Our target was a STAS domain-containing protein from Arsenicicoccus. The site lay across helices and neighbouring loop segments, where a hydrophobic surface sat beside a mix of acidic and basic side chains. The binder was an antibody Fv.

The target had this sequence: MTVQLTHSVADDERLVLHARGALDIAETPRLAQAIDHIVAAGGRRLALDLTDLEFIDSTAIDAVVPRVRALRQLGGDLVVVASAERIVRPFVVSGTDRVLAIVGSLADADPRTELERARHRRRTGRQPAGPSADRAVRRKAS

And the Fv started from these sequences: VH: QVQLQQSGAELVRPGTSVKISCKASGYTLISSWIGWVKQRPGHGLEWIGDINLKFGPTNYNEKFKGKATLTADTSSSTAYMQLSSLTSEDSAVYFCATLFGPLEYWGQGTTLTVSS VL: DIQMTQSSSSFSVSLGDRTTITCKASEDIIGELAWFQQKPGNAPRLLISGAKNLETGVPSRFSGSGSGKDYTLSITSLQTEDVATYYCQQGDSVLITFGGGTKLEIK

Modelled complex:
């Protein structure tokens, strides 16, 4: 099973990346590339919408975490939209939802509420780790 | 705004069990963690463990395995910590706190006194 | 487990002075460090997350720095309300650990 990635813009100008199918080791580079292209084009406020996703594994989750941190360093954020237990549980089991926000719907990703939380956490910012030096992700995954 | 309200102080006998509650309100996250911390008088902070309020998975400090049991009631957004086989070493203030990155928002604390 | 060491258990400093409180990790925690302030009878208060990010409502006289294993909380122009115990917490691991605490007193 492959992944289908599509893009949209929410009413509050949040960029939404929709994923359908499966996000595993084989499809992780496509997810990472899609996020990286958005950031390179100046995107800052992202939602990764997993509402219609059938499967996700730790490889894909581990690729999202450093991108959340990189976006926060740029004054932005990335929020995950998911409610199905089979999709949320891998984040919970790995403990990565302790550092990235998961909301049940795009409506719950209200930009004022999420932006206020992001601003409080990022007032002085932390420089994002480079692609080869993301030690935080590797340590959390171990 | 997230608020954590803990159950009141407990005075109990050695060898018994106690259950401390932590009710969360103001949460919008689908997946959220509540951590538990012990502080004895004159001592520092000691992490006991944490629980996912919605889905139930737990992590424990190995020192508290067998002593503490963490549970949650998703419908009431309430986390619980049961302490068993109580001794005087369990006399402390116990805090719950939200876990998102660091322990972010803290409850007011619950004082437990174990006395014969 | 990652051990967090605060080598000084207490400091006495003068009002208006600059002071620093240190925290050393047994392993590289890549800036995933938080600082807390606790006054007697109260719950800890989060001051700094991510080693250097001030939480809302925390006075600008507080700042955090460090990387790798070595982290510092700095307080400039010390005030009477800064009398408290200060703890660091690492968040790089699922297993959370705190430093032993540093009590700050004004002489």
């Amino acid at each position: 099973m492959t992944v289908q990635l599509t893009h949209s813009v929410a009413d509050d100008e949040r960029l939404v990346l929709h994923a359908r199918g499966a996000l595993d080791i084989a499809e992780t580079p496509r997810l990472a590339q899609a996020i990286d292209h958005i950031v390179a084009a100046g995107g800052r406020r992202l939602a990764l919408d997993l509402t219609d996703l059938e499967f996700i594994d730790s490889t894909a989750i581990d690729a999202v975490v450093p991108r959340v941190r990189a976006l926060r360093q740029l004054g932005g954020d990335l929020v995950v939209v998911a409610s199905a237990e089979r999709i949320v549980r891998p984040f919970v089991v790995s403990g990565t939802d302790r550092v990235l926000a998961i909301v049940g719907s795009l409506a719950d990703a209200d930009p004022r509420t999420e932006l206020e939380r992001a601003r409080h956490r990022r007032r002085t910012g932390r420089q994002p780790a480079g692609p080869s030096a993301d030690r935080a992700v590797r340590r959390k995954a171990s | 705004q997230v608020q954590l309200q803990q159950s009141g102080a407990e005075l109990v006998r050695p060898g018994t069990s106690v259950k401390i509650s932590c009710k969360a309100s103001g949460y919008t996250l689908i997946s959220s963690w509540i951590g538990w911390v012990k502080q004895r008088p004159g001592h520092g902070l000691e992490w006991i463990g944490d629980i996912n309020l919605k889905f139930g998975p737990t992590n424990y400090n190995e020192k508290f395995k067998g002593k503490a049991t963490l549970t949650a009631d998703t419908s009431s957004s309430t986390a619980y910590m049961q302490l068993s086989s109580l001794t005087s070493e369990d006399s402390a203030v116990y805090f719950c706190a939200t876990l998102f990155g660091p322990l972010e928002y803290w409850g007011q604390g619950t004082t437990l006194t174990v006395s014969s | 487990d990652i051990q967090m060491t605060q080598s000084s258990s207490s400091f006495s400093v003068s009002l208006g002075d600059r002071t620093t409180i240190t925290c050393k990790a047994s392993e590289d925690i890549i800036g995933e460090l938080a600082w807390f302030q606790q006054k007697p009878g109260n719950a800890p208060r989060l001051l700094i997350s991510g080693a250097k990010n001030l939480e809302t409502g925390v006075p600008s006289r507080f700042s955090g720095s460090g990387s790798g294993k070595d982290y510092t909380l700095s307080i400039t122009s010390l005030q009477t309300e800064d009398v408290a115990t200060y703890y660091c917490q690492q968040g790089d691991s699922v297993l959370i650990t705190f430093g032993g605490g540093t009590k700050l007193e004004i002489k």

Every structure and binding outcome here was predicted by computer, and none was measured at the bench. Antibody residues carry H: for the heavy chain or L: for the light, target residues have no prefix, and numbering runs sequentially along each chain.

In the starting model, H:Trp33 lay against Val92, Asp97 and Arg98, while H:Asp50 formed a salt bridge with Arg98. H:Phe55 covered Val88 and Val92, and H:Phe100 rested along Arg98 through Ala101.

The first variant, H:W33R in CDR-H1, came out ahead in the prediction. The tryptophan had given Asp97 a hydrogen bond. Arginine made a salt bridge there and also hydrogen-bonded to the backbone of Val92, so a long cationic side chain seemed to suit this spot despite the nearby Arg98. The Fv shifted, losing the bond from H:Ser31 to Asp97 but pairing L:Asp92 with Arg69. This became the working design, the basis for further mutations and comparisons.

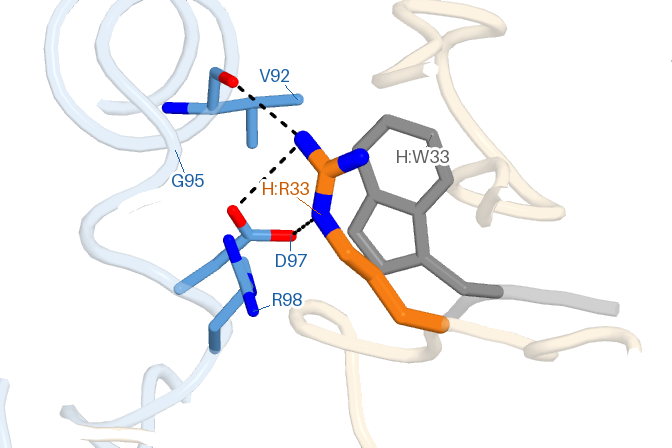
H:W33R is shown near Val92, Asp97 and Arg98, with the old side chain gray, the new one orange and target residues blue. Only one of the repeated predictions is pictured each time, with dashes for its possible hydrogen bonds; only those that persist from model to model count as bonds in the text.

With H:R33E and H:F100R together, predicted affinity decreased sharply, and the Fv could no longer be placed reliably. Glutamate would have faced the like charge of Asp97, and arginine would have replaced a ring lying among hydrophobic residues, Arg72 and Arg98. Either mismatch could have been responsible.

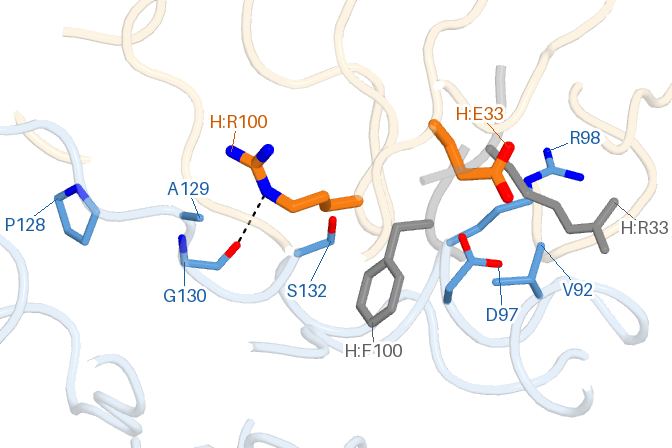
H:F100R and H:R33E are shown with target residues including Val92, Asp97 and Arg98.

Combining H:Y105R, L:L54I and L:T56K left predicted binding about the same. None of the original residues had engaged the target firmly. In a shifted pose, L:Ile54 met Thr124, while the new basic side chains found no lasting partner. The working design was kept.

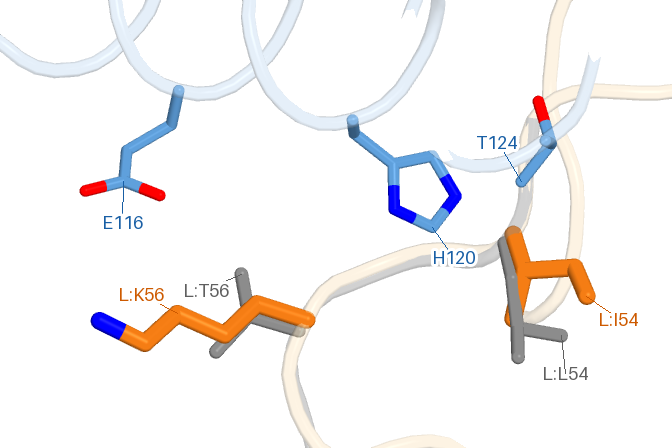
L:L54I and L:T56K are shown near Glu116, His120 and Thr124, with the old binder laid onto the new pose.

A variant carrying H:I30L, H:S31W and H:F100D was predicted to impair binding. H:Ile30 and H:Ser31 had held the loop at Ile102, and H:Phe100 had covered the hydrophobic stretch just before it. Tryptophan may have crowded that loop, or aspartate may have been costly to bury, but there was no trustworthy pose to settle the matter.

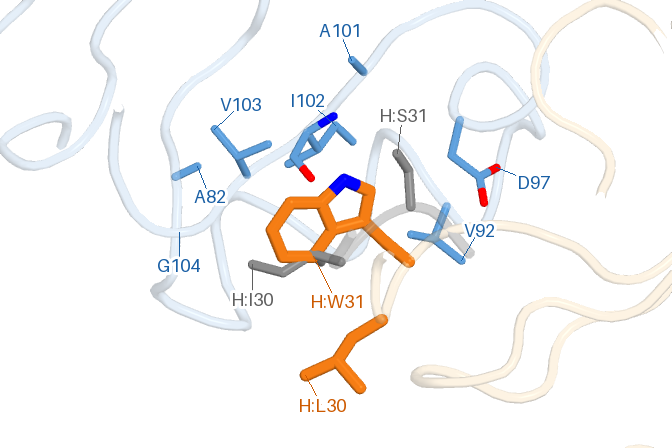
H:S31W and H:I30L are shown near Asp97, Ile102 and Val103, with the variant laid onto the earlier design's pose.

The pair L:I30D and L:L54Y came out level with the working design. Neither position had had a steady partner. As the pose shifted, the aspartate formed a salt bridge with Arg69 and the tyrosine leaned on Arg126. These plausible contacts brought no net gain, and the pair was set aside.

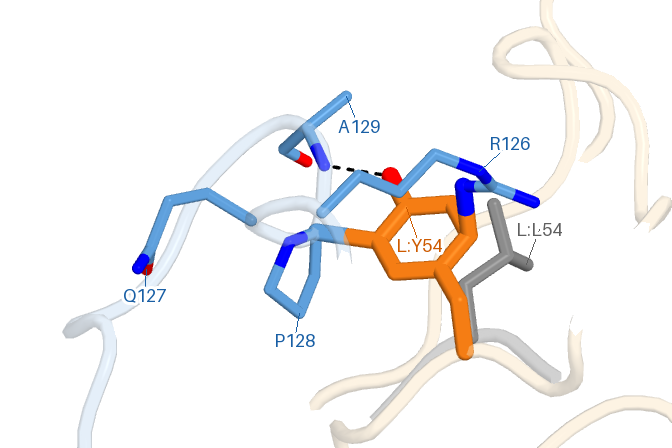
L:L54Y is shown beside Arg126 through Ala129, with the old binder laid onto the new pose.

Predicted affinity also held steady with H:I30T and H:Y105W. The isoleucine had lain against Ile102 and Val103, sharing a backbone hydrogen bond with Ile102. In the shifted pose, threonine only grazed Ala101, and the tryptophan just reached Arg122. The contacts did not explain why this cost so little. Neither mutation was kept.

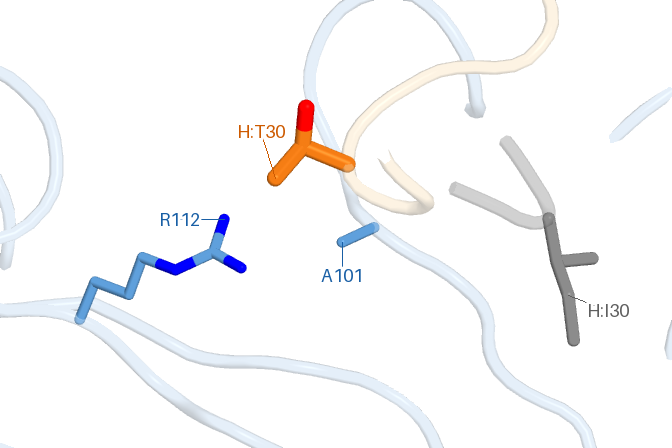
H:I30T is shown with Ala101 and Arg112, the old binder superimposed on the new pose.

L:E32D, in CDR-L1, made little difference to the prediction. The glutamate had formed a salt bridge with Arg69, whereas the shorter aspartate, in a shifted pose, had no stable contact. That particular bridge appeared dispensable, though the working design retained its glutamate.

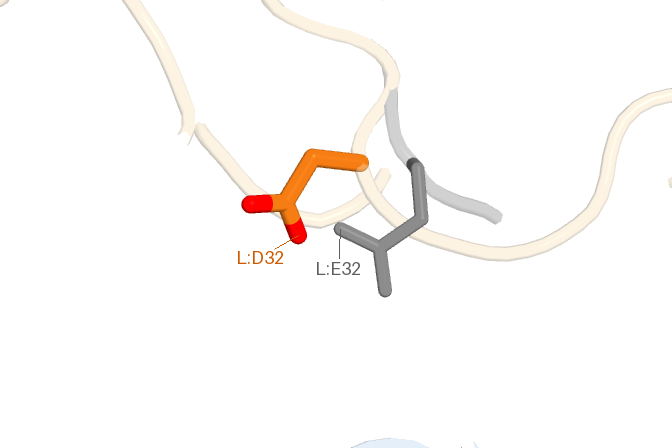
L:E32D is shown with the old binder laid onto the new pose and no target residue close enough to draw.

Next came H:L99G and H:F100V in CDR-H3, and predicted affinity increased greatly. The leucine had pressed against Arg98, which glycine scarcely reached. Valine kept the phenylalanine's contacts with Val99, Leu100 and Ala101 but gave up Arg72 and Arg98. The Fv shifted, bringing H:Thr28 to Asp108 and H:Leu29 to Ala101, and restoring the hydrogen bond from H:Ser31 to Asp97. A slimmer CDR-H3 may have let CDR-H1 settle closer, although the two mutations were never separated. Both entered the working design.

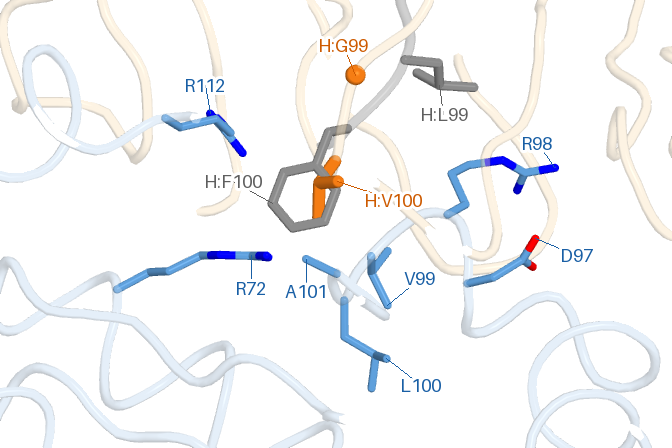
H:F100V and H:L99G are shown with Arg72, Arg112 and the stretch from Asp97 to Ala101.

H:R33K came out behind this new working design in the prediction. Lysine preserved the salt bridge with Asp97 but lost the hydrogen bond to the Val92 backbone, and H:Thr28 and H:Ser31 lost contacts too. Charge alone was apparently not enough. Arginine's broad guanidinium group could probably span partners that lysine's single amino group could not.

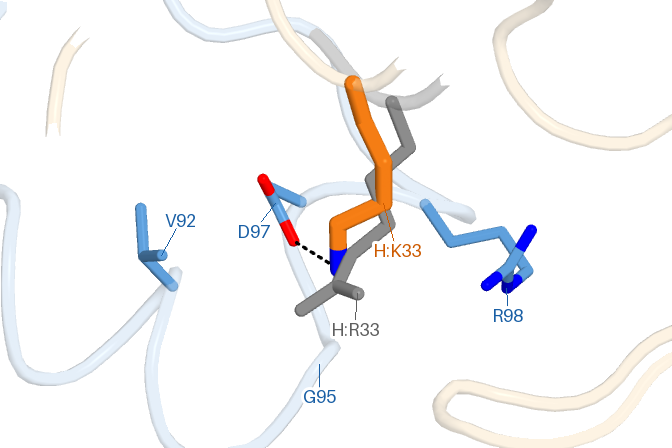
H:R33K is shown among Val92, Gly95, Asp97 and Arg98.

Together, H:E104Y, L:K52P and L:V94D were predicted to leave binding much as it was. Tyrosine traded a salt bridge with Arg112 for a hydrogen bond to it and contact with Pro111 and Leu115. Proline lost a faint touch on Gln73, and L:Asp94 lay against Arg98 without the valine's backbone hydrogen bond. Gains and losses in the shifted pose may have cancelled, and the variant was not adopted.

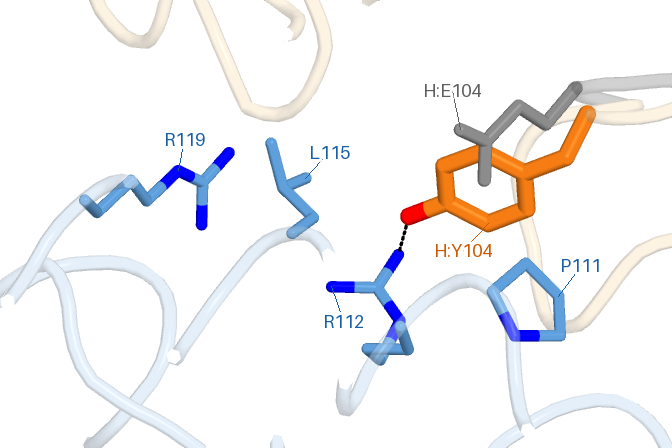
H:E104Y is shown with Pro111, Arg112, Leu115 and Arg119.

The combination of H:I30T, H:P57V and L:K52S was predicted to improve binding. Threonine kept the isoleucine's hold on Ile102 and Val103, and its hydroxyl added hydrogen bonds to the backbones of Ala82 and Gly104. Valine sat on Val92 as proline had, and serine gave up the lysine's glancing contact with Gln73.

The threonine offered a tempting explanation, but it was not tested alone, and in the earlier variant it had made none of these bonds. Any benefit probably depended on how the loop was seated. All three mutations joined the working design.

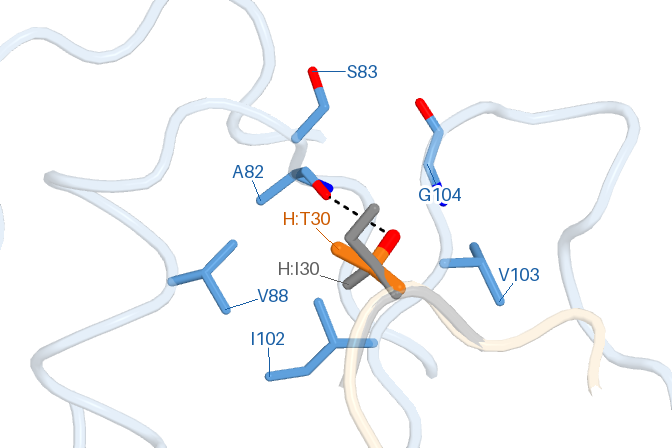
H:I30T is shown with target residues including Ala82, Ile102, Val103 and Gly104.

On its own, L:V94D left predicted affinity essentially unchanged. Aspartate, like valine, only brushed Arg98, and the backbone of L:Gly31 lost its hydrogen bond to Gln73. An opposite charge near an arginine did not guarantee a salt bridge, and the valine stayed.

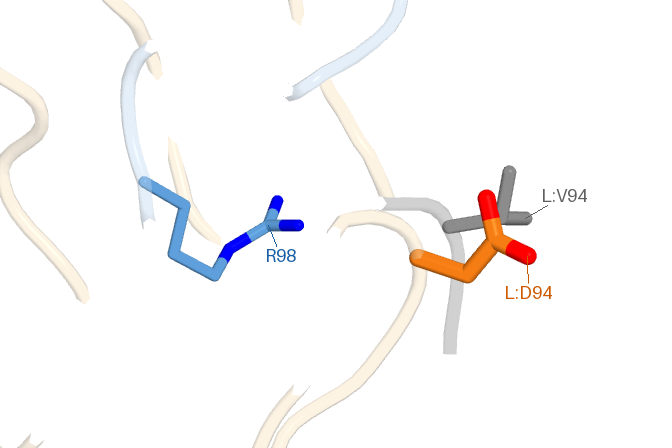
L:V94D is shown beside Arg98.

With L:E32T, predicted affinity decreased. The glutamate had rested against Arg69, while threonine found no consistent partner. The pose shifted, backbone hydrogen bonds were reshuffled, and L:Ser93 left Gly95. Aspartate had also lost Arg69, in an earlier design, without a penalty, so what mattered here may have been negative charge near a basic surface.

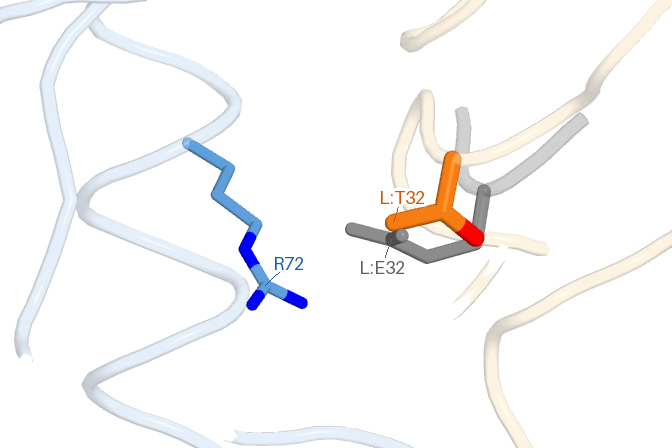
L:E32T is shown near Arg72, with the old binder laid onto the new pose.

The variant with H:F55L, H:G101K and L:I96P came out far behind in the prediction. The Fv took a different pose. Leucine kept Glu85 and Val92 but lost the ring's reach to Val88 and Arg89. Lysine lacked the glycine's backbone hydrogen bond with Arg98 and brought positive charge close to Arg72, while proline retained little of the isoleucine's contact with Arg98. Any of these could have contributed.

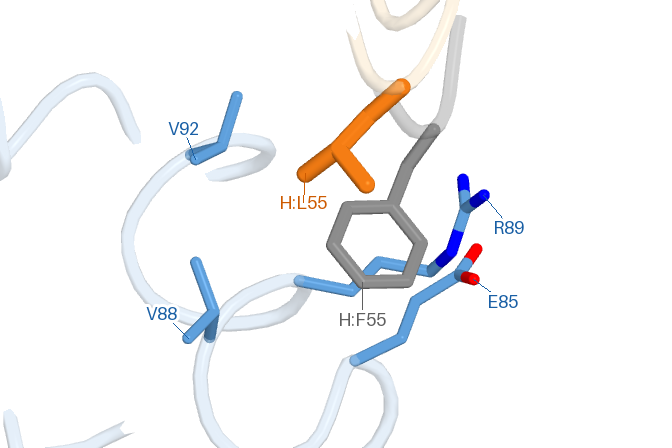
H:F55L is shown against Glu85, Val88, Arg89 and Val92.

For L:D92Y with L:V94D, the prediction was roughly a tie. L:Asp92 had made a backbone hydrogen bond to Arg98, whereas the tyrosine engaged Arg69, and L:Asp94 now did form a salt bridge with Arg98. The shifted pose cost H:Ser31 and L:Ser93 their contacts, perhaps offsetting the gain, and the working design stood.

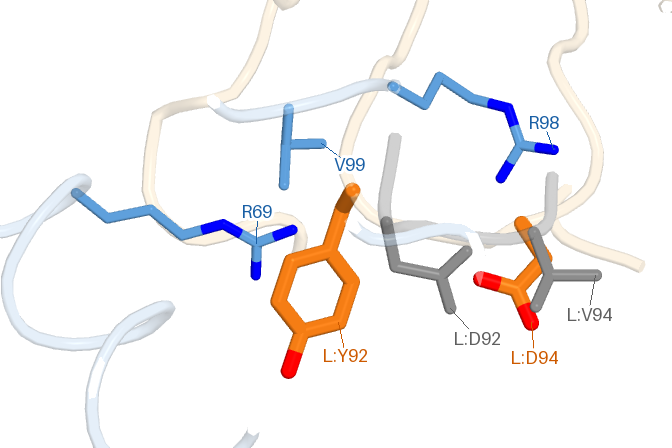
L:D92Y and L:V94D are shown with Arg69, Arg98 and Val99.

The best design overall therefore carried H:I30T, H:W33R, H:P57V, H:L99G, H:F100V and L:K52S. It came out far ahead of the start in the prediction, with an interface modelled at moderate confidence.

These were its sequences: VH: QVQLQQSGAELVRPGTSVKISCKASGYTLTSSRIGWVKQRPGHGLEWIGDINLKFGVTNYNEKFKGKATLTADTSSSTAYMQLSSLTSEDSAVYFCATGVGPLEYWGQGTTLTVSS VL: DIQMTQSSSSFSVSLGDRTTITCKASEDIIGELAWFQQKPGNAPRLLISGASNLETGVPSRFSGSGSGKDYTLSITSLQTEDVATYYCQQGDSVLITFGGGTKLEIK

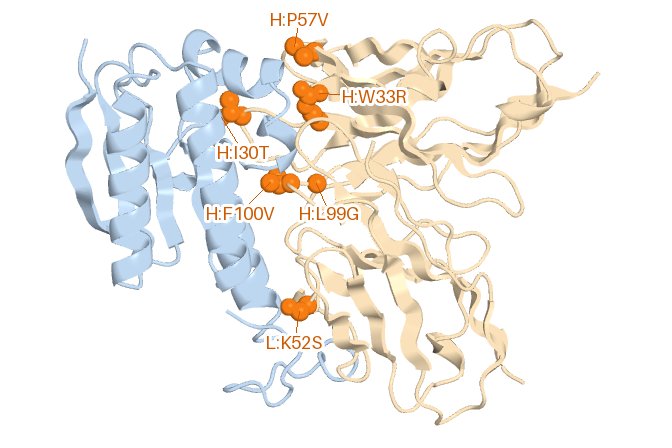
The whole final complex is shown with the target pale blue, the binder pale orange and the side chains that differ from the start as orange spheres.

So what did this target want from a binder? The predictions favored an interface carried mainly by the heavy chain and centred on Val92 through Gly104. The clearest preference was for H:Arg33, which reached both Asp97 and the Val92 backbone and outperformed tryptophan and lysine. In CDR-H3 they favored small residues, H:Gly99 and hydrophobic H:Val100 as a pair, with H:Gly101 bonding to the Arg98 backbone. The favored design also had a small hydroxyl-bearing side chain, H:Thr30, at the Ile102 loop, aromatic H:Phe55 over Val88 and Val92, and acidic H:Asp50 at Arg98, though none of these was tested alone. On the light chain, the predictions preferred an acid at L:32.

The things to avoid were lysine at H:33, threonine at L:32 and, on the evidence of combined mutations only, an acid facing Asp97, bulk at H:31 and charge at H:100 or H:101. New contacts around the rim, even salt bridges, generally left predicted binding where it was.